The target is a MoaD family protein from Eubacteriales.

Target sequence: MAIYVKFMSYLSNITGTSEYHIKNPCKTMEDVMEHLMDQFPDLREELFDEFGDIGYIYQIILNGRRILWPGEKEISVLPGDEILFLAFLGGG

Starting binder sequence: DAVKYALKKMRSYLKSVRRYVKAMGSDTDKDDLRNSMNSVISAAKSISGDPDFQDAVRDAANDVISQYNAGDVDGAVDALQDLIDVFDAEIDA

Co-folded model of the target and the binder:
Amino acid sequence: MAIYVKFMSYLSNITGTSEYHIKNPCKTMEDVMEHLMDQFPDLREELFDEFGDIGYIYQIILNGRRILWPGEKEISVLPGDEILFLAFLGGG
Amino acid sequence: DAVKYALKKMRSYLKSVRRYVKAMGSDTDKDDLRNSMNSVISAAKSISGDPDFQDAVRDAANDVISQYNAGDVDGAVDALQDLIDVFDAEIDA
Repeated sequence: MAIYVKFMSYLSNITGTSEYHIKNPCKTMEDVMEHLMDQFPDLREELFDEFGDIGYIYQIILNGRRILWPGEKEISVLPGDEILFLAFLGGG
Repeated sequence: DAVKYALKKMRSYLKSVRRYVKAMGSDTDKDDLRNSMNSVISAAKSISGDPDFQDAVRDAANDVISQYNAGDVDGAVDALQDLIDVFDAEIDA
């Protein structure tokens, strides 16, 4: 069973797909992010500011709950989890 | 320096906004863009007491809104770059 990743809106233009399934073993959100950045190098340049923080317009949603990056990078992930990446202009 | 940190965070935000608007074009939500620009104006007041900076941010941010409302997406993207340049100048000051 895979981890299901969705890229919404503008982000799907960067990755070239609206969905991606991670079959590699991942234990934490950090593992997931490393895999995604390797698979989609352009996403790395887009998501992160010069301090390594996720840009303010982006949100990461794990199973319907917004997570903080990098503050919650050690959150555990399991096969079957759904991770959604959003780009959202509205007042932060 | 906390002020420069905050300026750099806002500059990074604005670069993302500019790329978003350039890519999404007229699909950009008008209210979302207006709310984003108003938040930038407010943040500029919190970050620095320099009235020339605050005025330049307000003028450039309002130009983004005005250009987009007029249907000039390229003009809005250019105004977003002007806004980024205002933050660049303040960071280097």

All structures and binding changes described here are computed predictions, not measurements.

## Design 1: Serine 12

The first substitution was S12->A, in the binder's first helix. The starting design had no reliable placement on the target, so S12 had no contacts to speak of. With S12->A, predicted binding improved, and this became the current lead. A12 just grazed the target's D49. So light a touch explains little, though alanine's preference for helices may have helped.

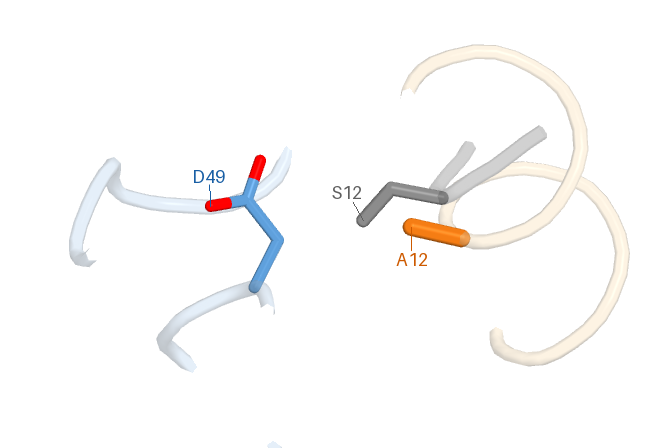
S12->A near the target's D49, with the old side chain in gray, the new one in orange and target residues in blue. Throughout, dashed lines are the polar contacts of just the one model drawn; the description keeps to bonds found in a majority of the models.

## Design 2: Tyrosine 5

Y5->L replaced an aromatic ring on the first helix that rested against F51, in a target loop. Predicted binding strength for the variant was far lower than for the current lead. The model could no longer place the binder with confidence. Leucine is hydrophobic too, but probably lacked the reach and flat face needed to meet F51.

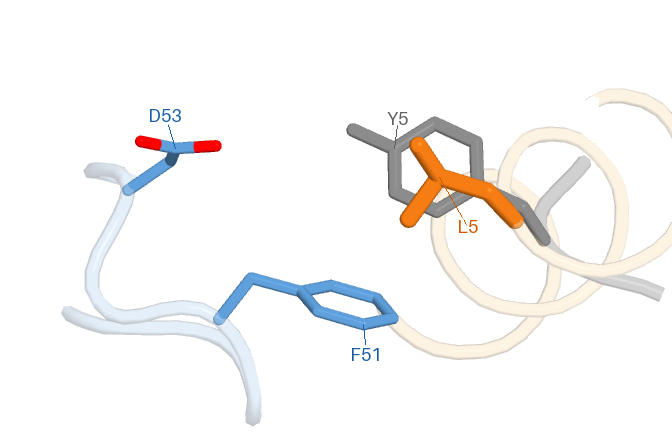
Y5->L with the target's F51 and D53.

## Design 3: Alanine 12

A12->G removed the methyl group that brushed the target's D49. Against the current lead, it was predicted to leave a poorer binder. No dependable pose emerged, perhaps because glycine both gave up that contact and loosened the middle of the helix.

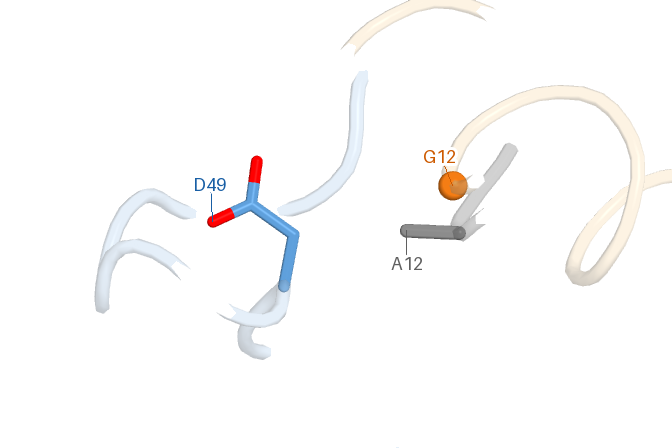
A12->G beside the target's D49.

## Design 4: Arginine 19

R19->K exchanged one positive side chain for another on the first helix, where R19 lay against the target's helical E46 and formed a salt bridge with it. The substitution likely made a looser binder than the current lead. Its placement became uncertain, suggesting that positive charge alone was not what this site needed.

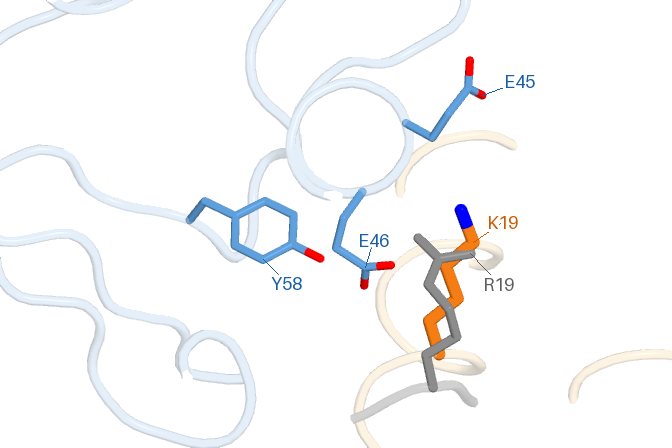
R19->K with the target's E45, E46 and Y58.

## Design 5: Arginine 19 again

R19->N put a shorter, neutral amide in place of the same salt bridge to E46. Per the model, it probably boosted affinity, and it became the current lead. N19 still lay against E46, now with a hydrogen bond, while the binder's S16 gained contact with the target's Y58 and the binder's Y20 with the target's I57. A compact polar residue may have let the helix settle closer than arginine or lysine did.

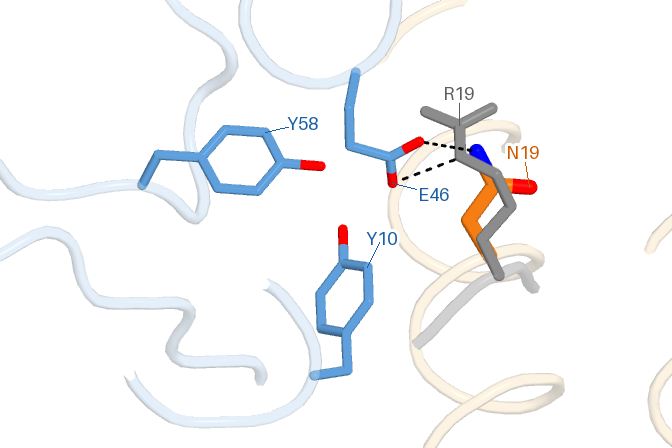
R19->N with the target's Y10, E46 and Y58.

## Design 6: Serine 16

S16->L enlarged a first-helix residue that nestled against the target's I57 and Y58. With this substitution, predicted binding weakened sharply. The binder lost any well-defined position. Those hydrophobic neighbors might seem to suit leucine, but there was probably too little room for it.

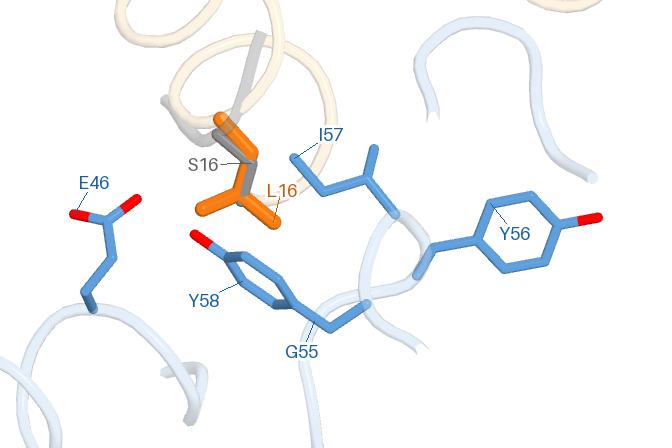
S16->L with the target's E46, G55, Y56, I57 and Y58.

## Design 7: Lysine 8 and methionine 10

K8->R/M10->Q changed two residues in the first helix. K8 lay along the target's E50 and F51, while M10 had no consistent contact with the target. Predicted binding strength was far higher than for the current lead, and both substitutions were carried forward.

R8 kept the lysine's contacts and added a salt bridge to E50, and the binder's A12 now sat firmly against the target's D49. Q10 stayed out of the interface. The salt bridge is a plausible explanation, but neither substitution was tried alone, so the credit cannot be assigned.

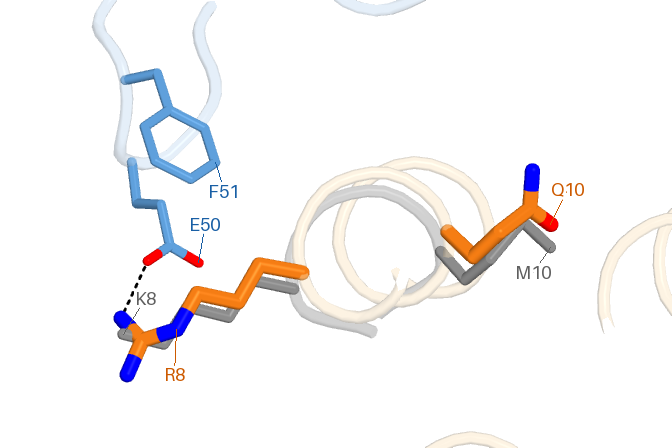
K8->R/M10->Q with the target's E50 and F51.

## Design 8: Arginine 8 and asparagine 19

R8->K/N19->R restored two starting residues. R8 had been bridging to the target's E50 and touching F51, and N19 had been hydrogen bonded to the target's E46. Against the current lead, the pair was predicted to leave a much poorer binder.

K8 held on to F51 but lost E50. R19 regained its salt bridge to E46 and also hydrogen bonded to that residue's backbone, so extra polar bonds there did not rescue the design. Either reversal, or both, could have caused the drop.

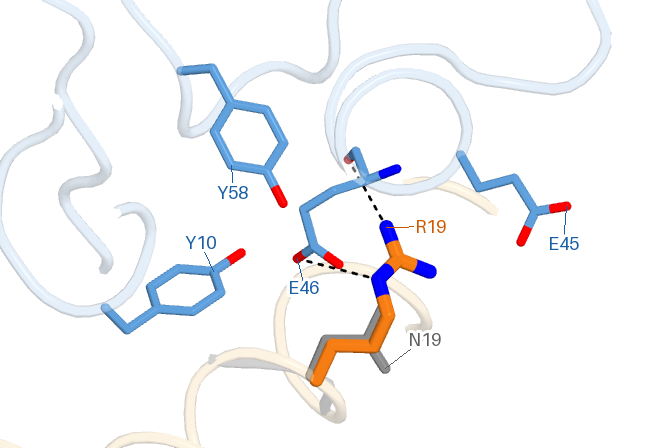
N19->R with the target's Y10, E45, E46 and Y58.

## Design 9: Arginine 11

R11->Q neutralized another first-helix residue that formed a salt bridge with the target's E50. It likely made a far looser binder than the current lead. The predicted pose was no longer trustworthy. Glutamine can hydrogen bond, but this acidic loop seemed to need arginine's charge, its length or both.

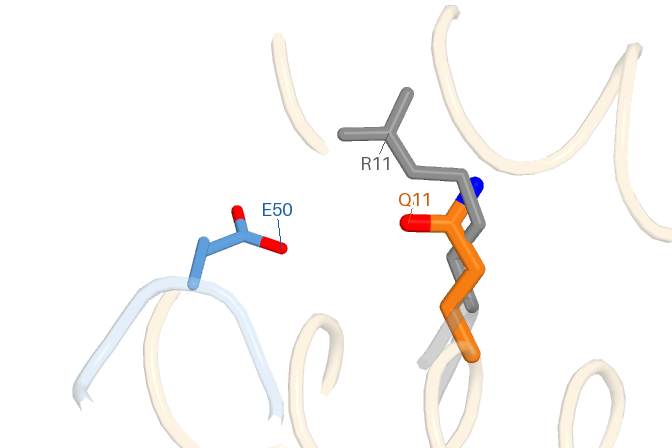
R11->Q beside the target's E50.

## Design 10: Serine 16 again

S16->Y placed an aromatic ring where serine met the target's I57 and Y58. Per the model, it probably lowered affinity by a wide margin. As with leucine, no convincing arrangement of the complex remained, which again pointed to a shortage of space.

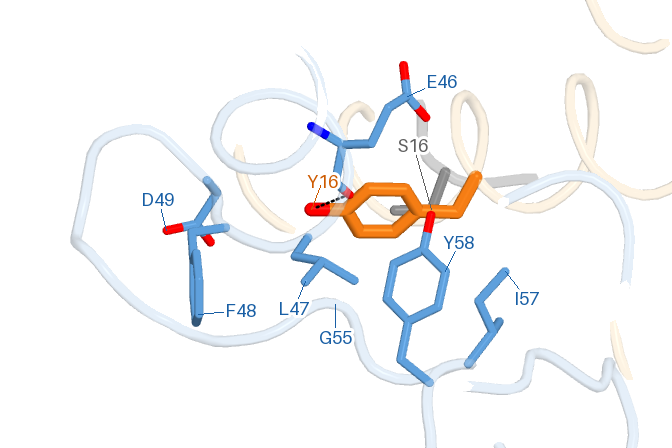
S16->Y with the target's E46, L47, F48, D49, G55, I57 and Y58.

## Design 11: Methionine 24

M24->L altered a residue near the end of the first helix that leaned on the target's Y10. With this substitution, predicted binding held about steady, and the current lead was kept. L24 also reached Y10, although the binder's A12 lost its contact with the target's D49. Either hydrophobic side chain appeared able to cover the ring.

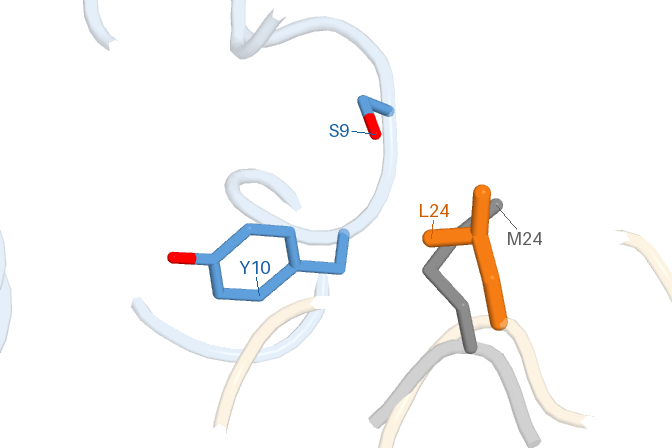
M24->L with the target's S9 and Y10.

## Design 12: Alanine 12 again

A12->L added bulk where alanine sat against the target's D49. Predicted binding strength was far lower than for the current lead.

L12 touched both D49 and G55 of the target, and the binder's K15 gained a hydrogen bond to the backbone of the target's E45. However, the binder's R8 and K9 no longer lay snugly against the target's E50 and F51, respectively. Leucine may have wedged the helix away from that loop, at a cost the new contacts could not repay.

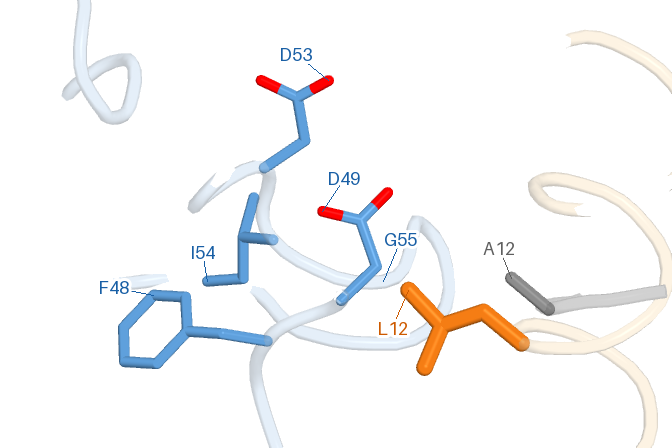
A12->L with the target's F48, D49, D53, I54 and G55.

## Design 13: Serine 39

S39->H lay in the binder's second helix, where serine touched G92 at the target's C-terminus. The substitution was predicted to leave binding essentially unchanged, and it was not carried forward. H39 made no lasting contact with the target, so the touch on this probably flexible tail seemed to be worth little.

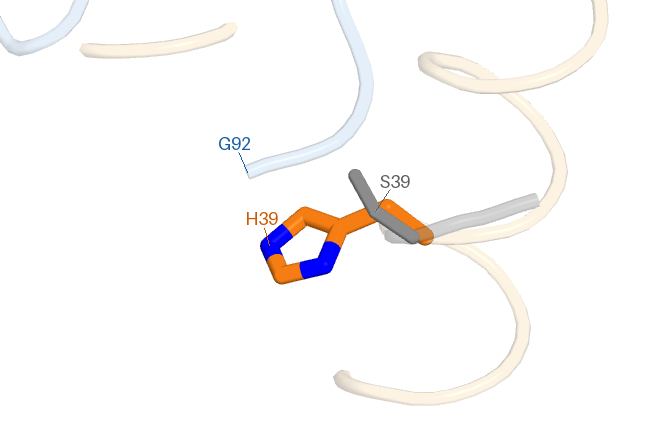
S39->H near the target's G92.

## Design 14: Alanine 23

A23->V introduced a branched side chain late in the first helix, where alanine rested on the target's Y10. It likely made a looser binder than the current lead.

V23 reached both Y10 and N13 of the target, and the binder's K9 picked up the target's Y56. Meanwhile, the binder's A12, S16 and N19 lost their close fit against the target's D49, Y58 and E46, respectively. Added bulk at this end probably shifted the whole helix.

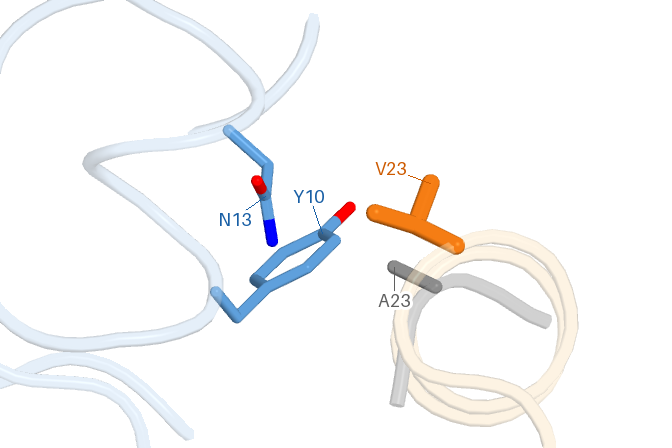
A23->V with the target's Y10 and N13.

## Design 15: Alanine 23 again

A23->G removed the methyl group that lay against the target's Y10. Per the model, it probably raised affinity, and it became the current lead. G23 only skimmed the target's Y10 and N13, but its neighbor M24 gained contact with the target's S9. Glycine usually destabilizes a helix, yet here the closer approach it allowed may have mattered more.

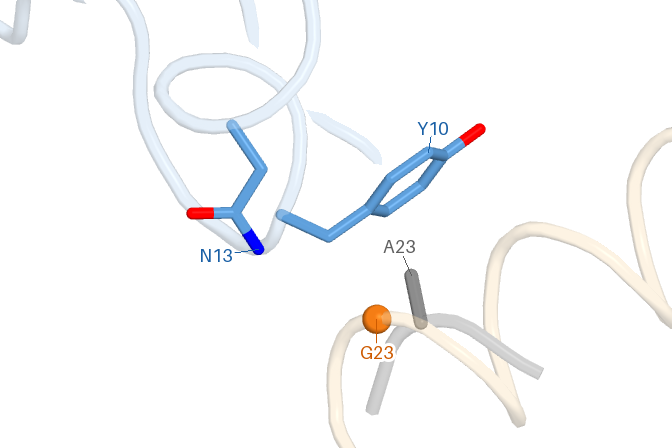
A23->G with the target's Y10 and N13.

## Design 16: Tyrosine 13 and serine 16

Y13->F/S16->L made two first-helix residues more hydrophobic. Y13 lay against the target's Y56 and I57, and S16 against I57 and Y58. With the pair, predicted binding weakened greatly.

F13 retained only Y56, while L16 extended its contacts to the target's G55. The binder's N19 lost its close fit against the target's E46, and the binder's M24 left the target's S9. Since S16->L had already fared badly alone in an earlier lead, it may account for the drop, leaving the effect of Y13->F unknown.

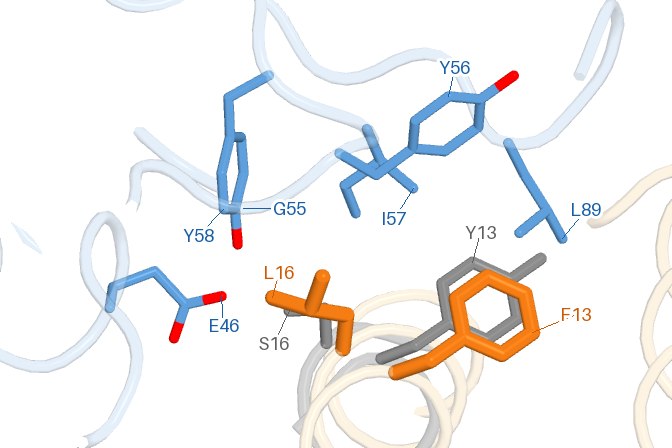
Y13->F/S16->L with the target's E46, G55, Y56, I57, Y58 and L89.

## Design 17: Arginine 8

R8->G deleted the side chain that formed a salt bridge with the target's E50 and lay along F51. Predicted binding strength was lower than for the current lead. G8 made only glancing contact with F51 and none with E50. This supported a real contribution from the arginine, though glycine could also have weakened the helix.

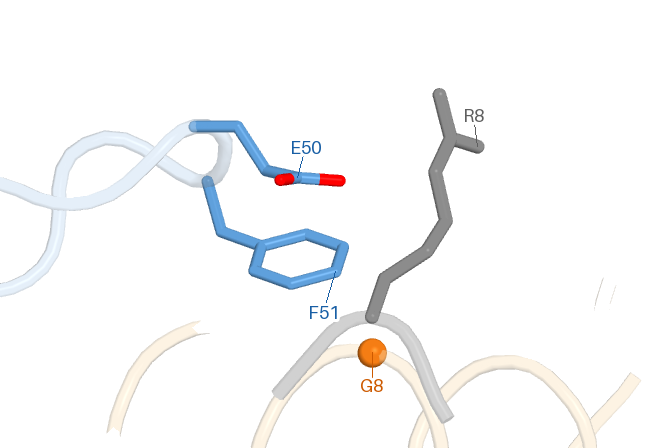
R8->G with the target's E50 and F51.

## Design 18: Lysine 9

K9->H replaced a first-helix lysine that formed salt bridges with the target's D49 and D53 and rested against F51. The substitution was predicted to leave a much poorer binder than the current lead. The model found no secure way to seat it. Histidine is shorter and mostly uncharged at neutral pH, so it probably could not hold the aspartates as lysine did.

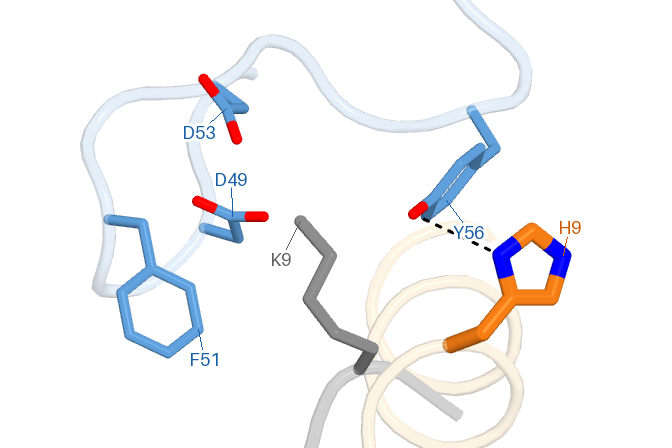
K9->H with the target's D49, F51, D53 and Y56.

## Design 19: A return to serine 16

S16->E put a longer, acidic side chain in place of the serine beside the target's I57 and Y58. It likely made a looser binder than the current lead.

E16 kept those contacts, reached the target's G55 and hydrogen bonded to the backbone of the target's Y56, but the binder's M24 lost the target's S9. Glutamate's flexibility and hydrogen bond may explain why it cost less than leucine or tyrosine. Still, every larger residue tried here was predicted to do worse than serine.

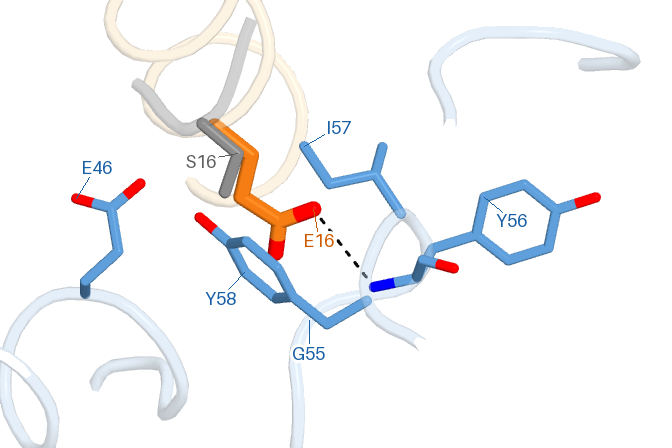
S16->E with the target's E46, G55, Y56, I57 and Y58.

## What the target wants

The best design overall was design 15, carrying K8->R/M10->Q/S12->A/R19->N/A23->G. It was predicted to bind far better than the starting design, with a confidently modelled interface.

Final binder sequence: DAVKYALRKQRAYLKSVRNYVKGMGSDTDKDDLRNSMNSVISAAKSISGDPDFQDAVRDAANDVISQYNAGDVDGAVDALQDLIDVFDAEIDA

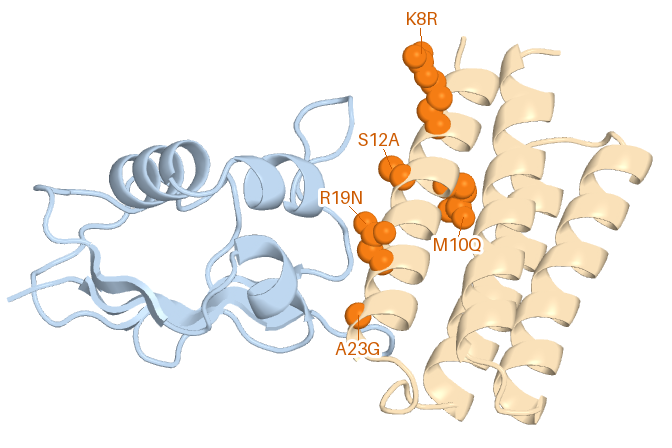
The final complex, with the target in pale blue, the binder in pale orange and the side chains that differ from the start as orange spheres.

The predictions favor an interface carried mainly by the binder's first helix. Its early turns need long, positive side chains facing the target's acidic loop: R8 and R11 for E50, and K9 for D49 and D53. The aromatic Y5 is favored over leucine against the target's F51.

Farther along, the predictions favor residues that let the helix lie close: alanine at 12, serine at 16, a compact polar asparagine at 19 for the target's E46, and glycine at 23 beside the target's Y10. Smallest is not always best, since alanine outdid glycine at 12. At 24, methionine and leucine served about equally against that same tyrosine.

The binder's Y13, V17 and Y20 cover a largely hydrophobic target surface made of Y10, Y56, I57, A87 and L89, and D32, L33 and S36 of the second helix also meet L89. None of these binder residues was varied alone, so their preferences remain open. Position 39 appeared to matter little.

The changes to avoid, according to the predictions, are removing the positive charges at 8, 9 and 11, replacing the ring at 5, and adding bulk at 12, 16 or 23. Larger residues there often made new local contacts while costing others along the helix.